# Shaping a helical minibinder to a lipocalin-like domain

The starting design is a 65-residue minibinder whose three helices lie against the strands and loops of its target, a lipocalin-like domain-containing protein from Hymenobacter.

Target sequence: MLKKHFFGFVLFAGLSATCTPGVESESVVRSVPVEGIWEGQSCYSVETNGSGRQVSTRTDLYEPGRVVCEFTPTEVLHYQGGKVLVRARYTRTPTGFHREQGQGLGAVRIPGDSGNVTIDSLTTTRLVVRQALPWSDTTTLTSIITYSRVARTTGSNR

Starting binder sequence: MSIEEAYEVLQQLFERLFELRDMIKENPDDEEKREKLRQEMADVRQEIMQIMEENDIAFSELFAN

Predicted complex (target, then binder):
Amino acid sequence: MLKKHFFGFVLFAGLSATCTPGVESESVVRSVPVEGIWEGQSCYSVETNGSGRQVSTRTDLYEPGRVVCEFTPTEVLHYQGGKVLVRARYTRTPTGFHREQGQGLGAVRIPGDSGNVTIDSLTTTRLVVRQALPWSDTTTLTSIITYSRVARTTGSNR
Amino acid sequence: MSIEEAYEVLQQLFERLFELRDMIKENPDDEEKREKLRQEMADVRQEIMQIMEENDIAFSELFAN
Repeated sequence: MLKKHFFGFVLFAGLSATCTPGVESESVVRSVPVEGIWEGQSCYSVETNGSGRQVSTRTDLYEPGRVVCEFTPTEVLHYQGGKVLVRARYTRTPTGFHREQGQGLGAVRIPGDSGNVTIDSLTTTRLVVRQALPWSDTTTLTSIITYSRVARTTGSNR
Repeated sequence: MSIEEAYEVLQQLFERLFELRDMIKENPDDEEKREKLRQEMADVRQEIMQIMEENDIAFSELFAN
């Protein structure tokens, strides 16, 4: 999360001081792999006008297993009901990833969507992505999806 | 409606939505027409949201262009 502290850690990395690697390394977030299977938890959508004022919002909470995506080294796949709904090639970018035209039922063309997706957060257990598209002649819809990494368990589901 | 039909209808609705947006741009001096087009866009958006909600479709699952 970037804030007034900038991107993540403040740049207090004055090196002289410390024996710590001095490094909240600029690669900490980038070193966490996006590959894996991710289960959607929620989507927060906000419509904003040209001055940046929110016009409407909604929050969708997903049942376990209903919204699932998978990143391989080269493709992102979205599933519904255990079936691949859509897949697309992707490449990592400095702010997230870029997906090419998708294939499958979910490959709905939306003019004005660049294919660029921002990763707001990526940890070993959490992925938060953000994308925006034109929604009316004066507004933009931004969707923020929160995912949890699917863990491998040998145990039960109780 | 089947999930396949839902995605086909969504494709048509998104195409209509952006067609309407372009029509608004083409009529910069006709505020009455622009307002009617905006109302039609709002109706299309409401239909998109209804179909997505009824079929458990999230925007992140629509890979645009």

Helix 1 of the binder runs along the target loop from L105 to P111 and reaches a second loop around W135 and D137. Helix 2 meets that second loop too, with binder R38 forming a salt bridge to target D137. A short connector leads into helix 3, which lies against target strand residues including H78 and L141.

All structures and outcomes described here are model predictions, and none is an experimental measurement. Each candidate carries one mutation and is compared with the template, the best design so far. Mutations always refer to the binder.

## Helix 3 and its flanking loops

F63L, in helix 3, leaves the prediction essentially unchanged. The phenylalanine only grazes target R99, whereas the leucine makes a backbone hydrogen bond to R99 and rests against target I110, D113, Q131 and L133. Binder A64 also reaches R99. These added contacts bring no clear advantage, and the template keeps F63.

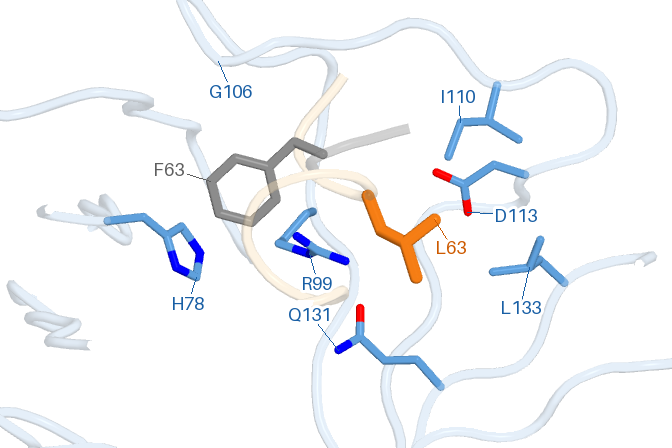
F63L, with the old side chain in gray, the new one in orange, and target residues including R99, I110, Q131 and L133 in blue. Only one of the repeated predictions is pictured each time, with dashes for its possible hydrogen bonds; the description keeps to bonds found in a majority of the models.

N65G, at the binder's C-terminus, comes out ahead in the prediction and becomes the template. The asparagine brushes target Q101, V108, R109, I110 and D113, while the glycine makes only a glancing contact with target R99. The contacts do not explain the gain. Possibly a flexible residue with no side chain lets the end of the chain settle more easily.

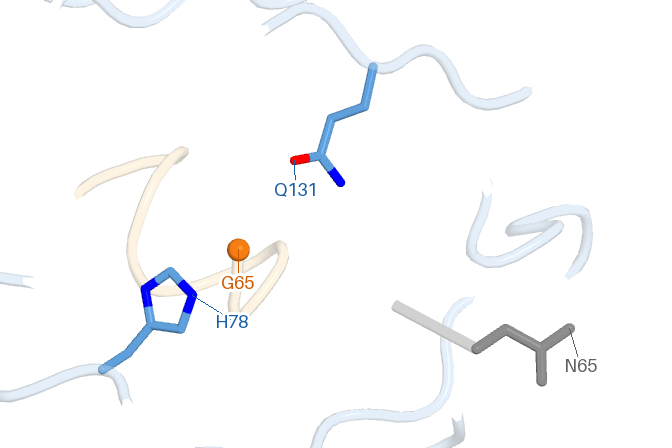
N65G near target H78 and Q131, with the old binder superimposed on the new pose.

The calculation disfavors F63W. In the template, which now carries G65, F63 nestles against target I110, Q131, L133 and S143. Tryptophan exchanges these partners for target R99 and D113, and binder A64 loses target V86. The larger ring seems to fit poorly, giving up a partly hydrophobic site for charged neighbors. F63 stays.

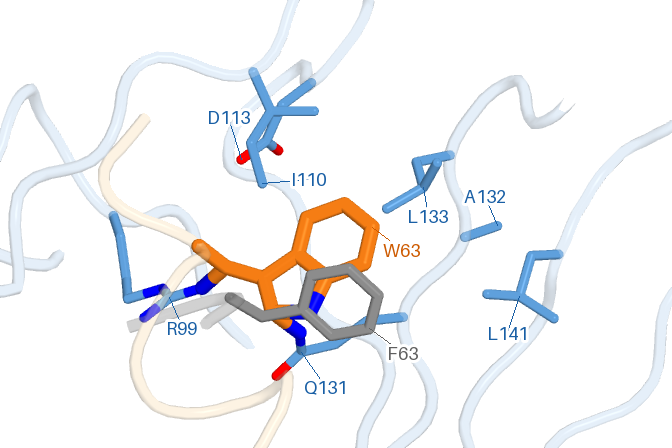
F63W among target residues including R99, I110, D113, Q131 and L133.

A58P, in the connector just before helix 3, is predicted to boost binding. Alanine touches target Y62, and proline keeps that contact while adding target R66 and V67. Elsewhere, binder F14 gains target V108, binder F59 gains target R58, and binder S60 gains target C43. Binder Q11 and L62 let go of V108, and the salt bridge from binder E53 to target R58 disappears.

Proline offers more nonpolar surface than alanine and restricts the backbone, so it may both fill this spot and steady the start of helix 3. The template now carries N65G+A58P.

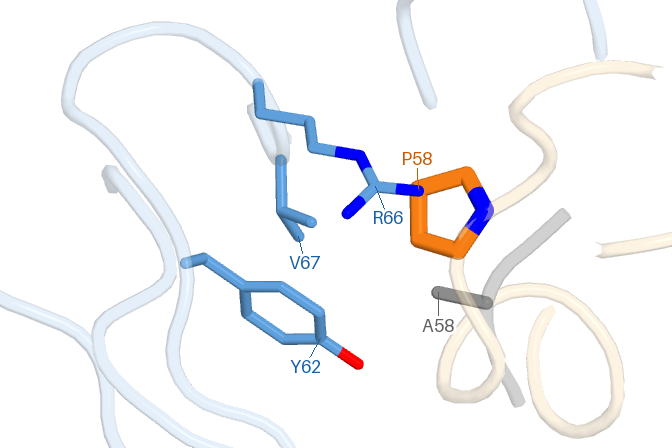
A58P beside target Y62, R66 and V67.

S60L falls far behind in the prediction and is discarded. In the template, this helix 3 serine sits against target C43, Y62 and I145, and hydrogen-bonds to Y62 through both side chain and backbone. Leucine holds no steady contact with the target. The site appears to need a small polar residue, and leucine brings extra bulk with no hydroxyl.

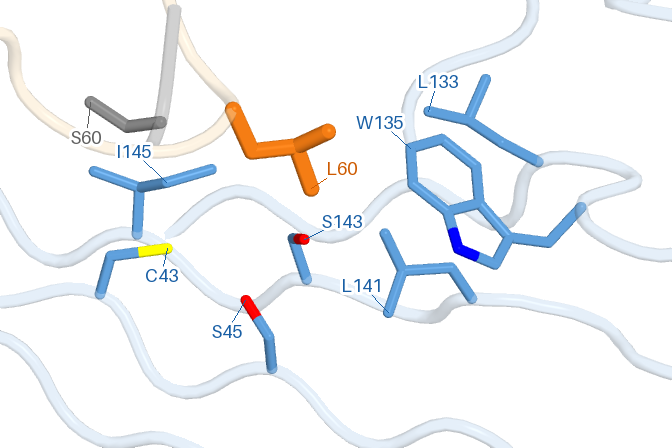
S60L with target residues including C43, S45, L141, S143 and I145.

## Helix 1 and the target's loops

R21N makes no appreciable difference to predicted binding, so R21 remains. The arginine lies against target D137. Asparagine keeps that contact and adds a hydrogen bond to the D137 backbone, but binder R38 loses its close packing with the same aspartate. The gain and loss may cancel.

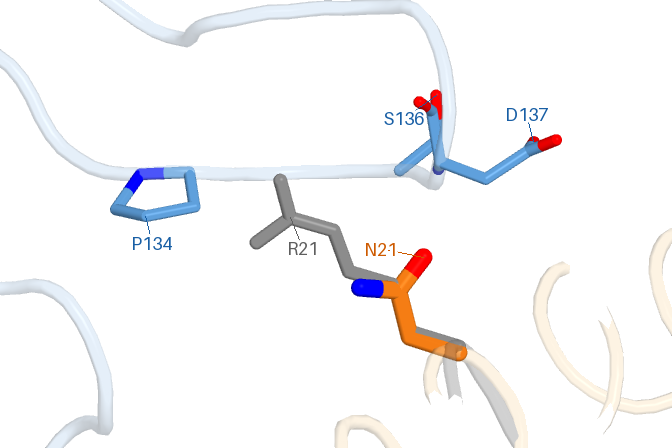
R21N near target P134, S136 and D137.

With F14V, the candidate comes out level with the template and is not adopted. Phenylalanine spans target V108, I110 and W135, while the shorter valine reaches only V108 and I110. Binder L10 picks up V108, binder R21 meets target S136, and binder F63 gains a backbone hydrogen bond to target R99. The backbone bond between binder G65 and target V108 is lost. A smaller hydrophobic residue seems sufficient here, perhaps because neighbors compensate.

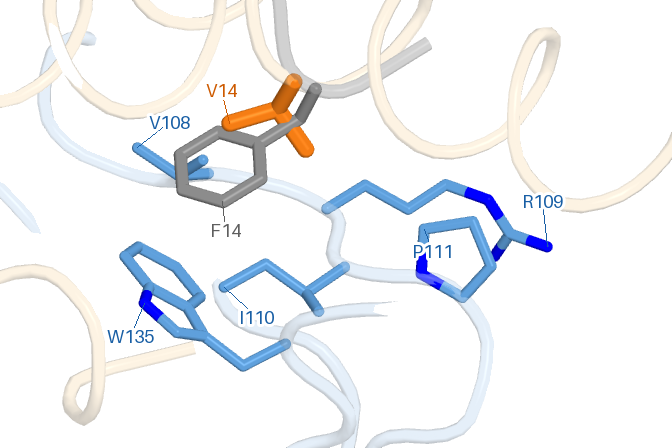
F14V beside target V108, R109, I110, P111 and W135.

The calculation is indifferent to I24L. Both isomers touch target D137, as suits their similar size and chemistry. New contacts from binder Q11 to target V108 and from binder R45 to target S136 bring no clear benefit, and I24 is retained.

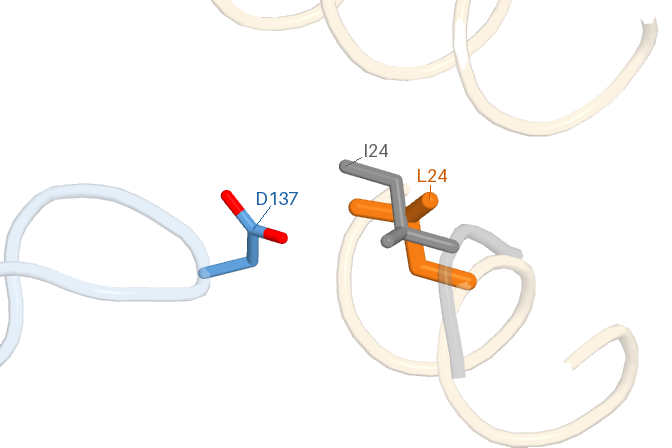
I24L next to target D137.

## Where the helices meet the W135 and L105 loops

L62Y, in helix 3, is predicted to diminish binding sharply. Leucine lies against target W135, whereas tyrosine contacts target G106 and V108, and the whole binder shifts. Binder E4 gains a salt bridge to target K83, and binder Q11 trades its hydrogen bond to the backbone of target R109 for bonds to the backbones of L105 and A107. Binder Y7 loses target V108, and binder F14 loses target I110.

The larger, more polar ring probably cannot fit where leucine does, and displaces helix 1 from its hydrophobic partners. The template keeps L62.

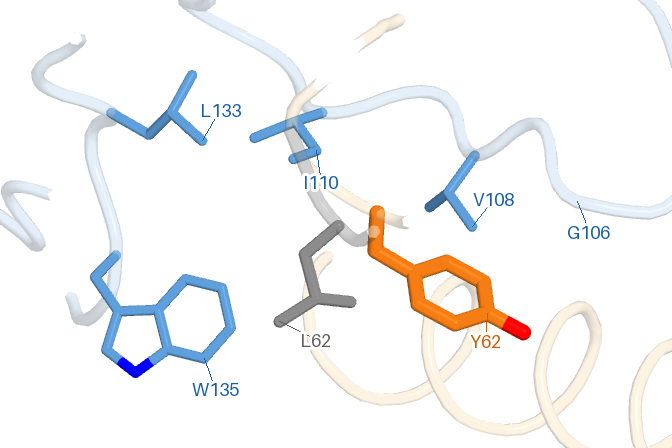
L62Y among target G106, V108, I110, L133 and W135.

E4L, near the start of helix 1, is neither favored nor disfavored by the calculation. Glutamate and leucine both rest against target L105. A nonpolar partner might seem better suited to that leucine, but the nonpolar stem of glutamate may already serve. E4 stays.

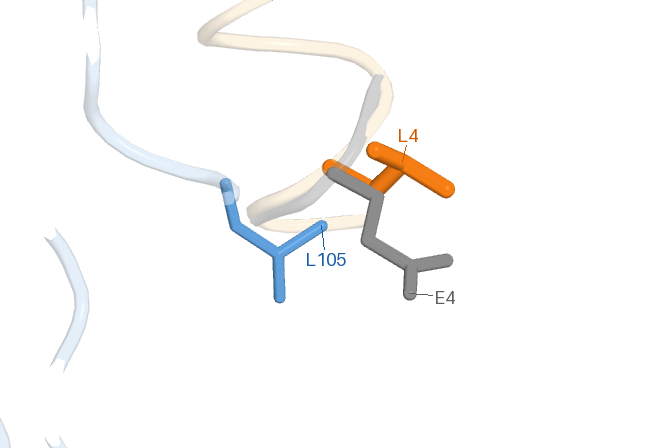
E4L beside target L105.

R38Y, in helix 2, comes out behind in the prediction and is dropped. Arginine forms a salt bridge with target D137. Tyrosine still touches the aspartate and hydrogen-bonds to it, but carries no charge. The result suggests that a neutral hydrogen bond is an incomplete substitute for this ion pair.

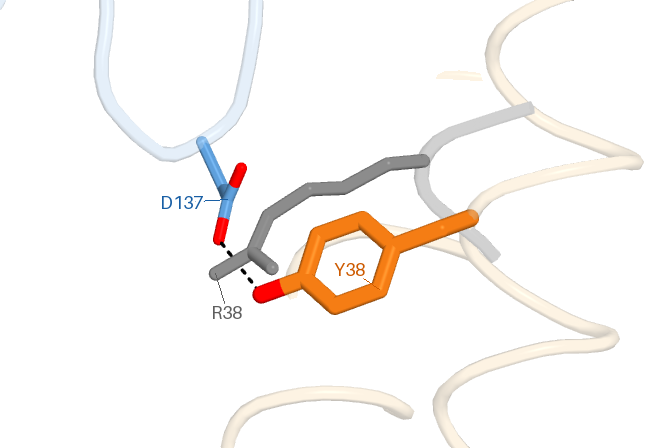
R38Y facing target D137.

## The binder's termini

G65P is disfavored by the calculation, and glycine stays. In the current template, the backbone of G65 hydrogen-bonds to target Q101 and to the backbones of target G102 and V108. Proline lies elsewhere, against target H78 and Y147. Helix 1 changes partners too: binder I3, E4 and R21 gain target L85, K83 and P134, respectively, while binder E4, Y7 and Q11 lose their links to target L105, V108 and R109.

Proline has a constrained backbone and no amide hydrogen to donate. Since glycine also does better than asparagine, this position appears to reward smallness and flexibility.

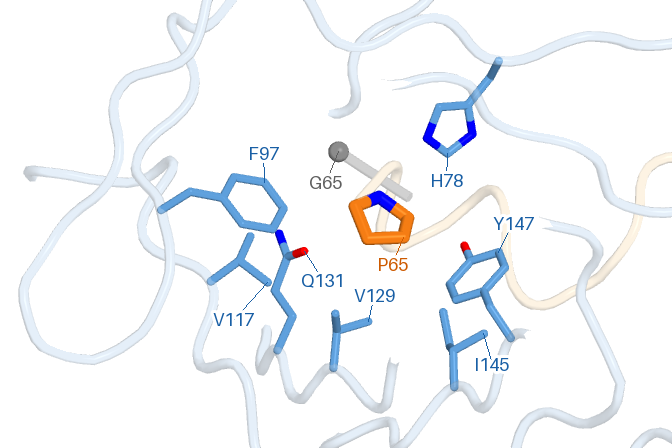
G65P near target residues including H78, Q131, I145 and Y147, with the old binder superimposed on the new pose.

Predicted binding holds steady with I3T. Isoleucine only skims target Q80, and threonine only skims target L85. A residue this peripheral probably contributes little whether it is polar or nonpolar, and the template is unchanged.

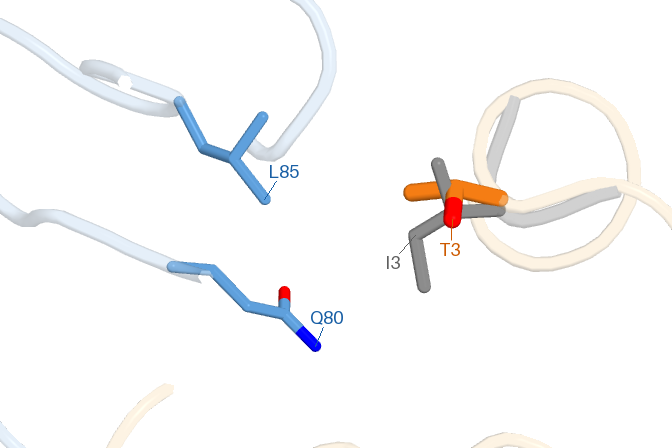
I3T near target Q80 and L85.

## Helix 3 against the strands

F59P is predicted to diminish binding, so F59 is kept. Phenylalanine covers target S45, R58 and L141, but proline touches only target D60, and binder L62 loses target W135. The compact ring presumably cannot replace a broad aromatic surface. The benefit of proline at binder position 58 does not extend to its neighbor.

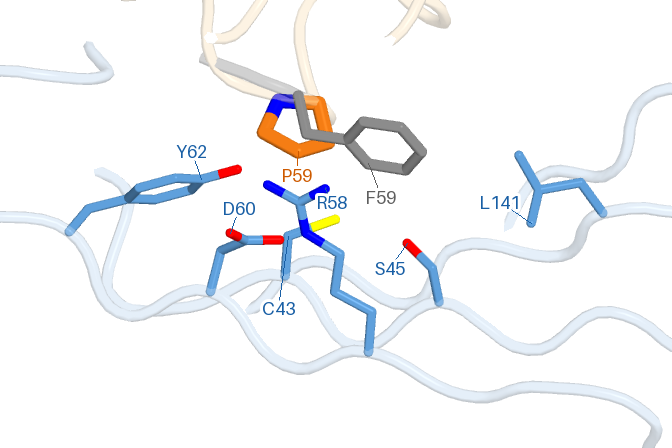
F59P with target C43, S45, R58, D60, Y62 and L141.

F63L, now made on the N65G+A58P template, comes out behind in the prediction. Both residues make a backbone hydrogen bond to target Q131 and lie against Q131 and L133. Phenylalanine also reaches target L141 and S143, while leucine reaches I145 instead. Binder Q11 gains target V108, and binder L62 loses target W135.

The same mutation is neutral in the starting design, where F63 hardly meets the target. Once the ring is seated against the strands, there seems to be more to lose by replacing it. F63 remains.

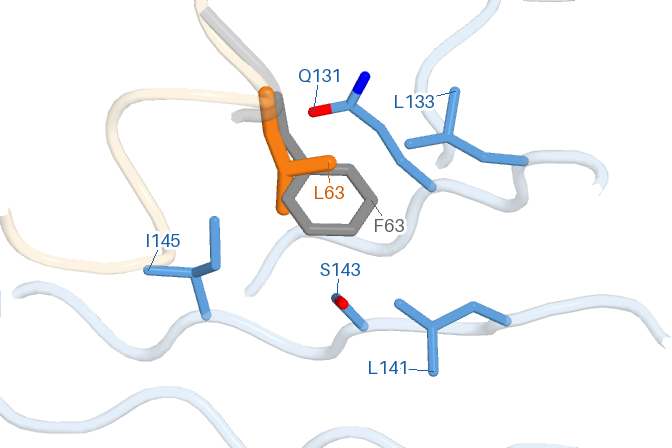
F63L against target Q131, L133, L141, S143 and I145.

The calculation strongly disfavors S60P, and serine stays. Proline keeps neither the hydrogen bonds to target Y62 nor any steady target contact. Binder F18 and R21 gain contacts along target P134 to S136, but binder Y7, Q11 and F14 lose their links to target V108, R109 and I110. Leucine and proline differ greatly in shape, yet both lack a hydroxyl and both cost heavily, which points to serine's close, hydrogen-bonded fit as the important feature.

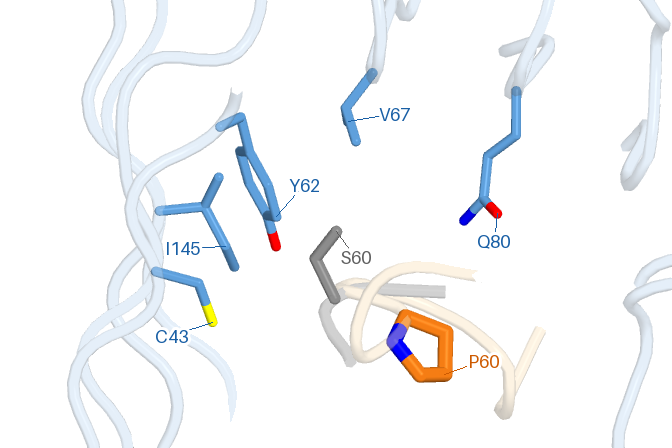
S60P with target C43, Y62, V67, Q80 and I145.

## Side chains on helices 2 and 1

M49W, in helix 2, falls behind in the prediction and is not carried forward. Methionine lies against target R58, whereas tryptophan contacts target W135. Binder R21 gains target S136, but binder L62 loses W135 and binder P58 loses target R66. The bulky ring may compete with L62 for W135, disturbing an arrangement that the slender methionine allows.

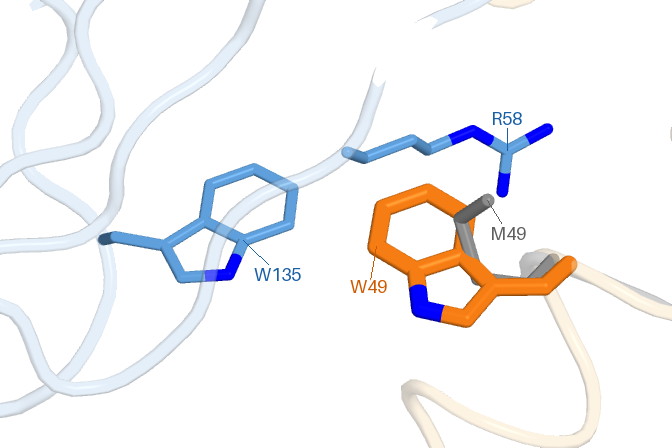
M49W near target R58 and W135.

Y7F, in helix 1, ties with the template in the prediction, and Y7 is retained. Either ring lies against target L85, L105, G106 and V108. The hydroxyl therefore appears dispensable, with the ring supplying the contact to this largely nonpolar patch.

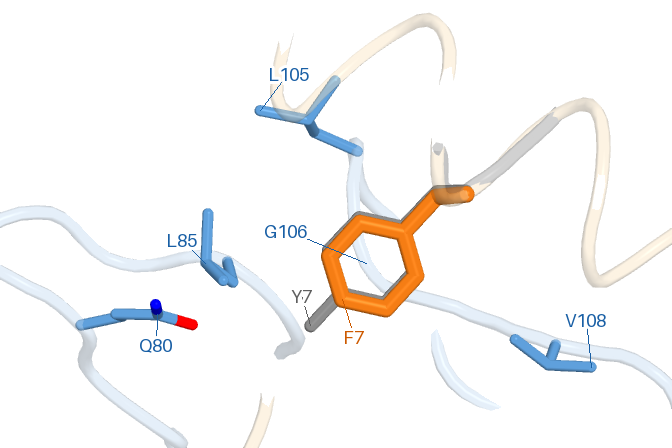
Y7F among target Q80, L85, L105, G106 and V108.

## What the target wants from a binder

The best design overall is N65G+A58P. It comes out far ahead of the starting design in the prediction, and its interface is modelled with confidence.

Final binder sequence: MSIEEAYEVLQQLFERLFELRDMIKENPDDEEKREKLRQEMADVRQEIMQIMEENDIPFSELFAG

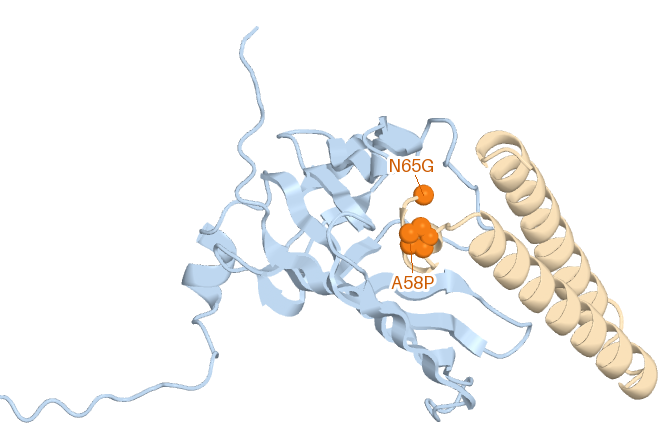
The whole final complex, with the target in pale blue, the binder in pale orange and the side chains that differ from the start as orange spheres.

The predictions favor a close fit along helix 3 and its flanks. They prefer proline at binder position 58, against target Y62, R66 and V67, and a small hydrogen-bonding serine at 60, beside target Y62. Phenylalanines at binder positions 59 and 63 cover the strands around target L141, while leucine at 62 meets target W135. A glycine at 65 lets the binder's backbone bond to the target loop.

On helix 2, the predictions favor a positive charge at position 38, opposite target D137, and a flexible methionine at 49. Helix 1 is more tolerant. Tyrosine or phenylalanine serves at position 7 and phenylalanine or valine at 14, and the substitutions tried at 3, 4, 21 and 24 make little difference.

The changes to avoid most are leucine or proline at binder position 60 and tyrosine at 62. The predictions also disfavor tryptophan at 49 or 63, leucine at 63 once that site is engaged, proline at 59 or 65, and trading the arginine at 38 for a neutral tyrosine.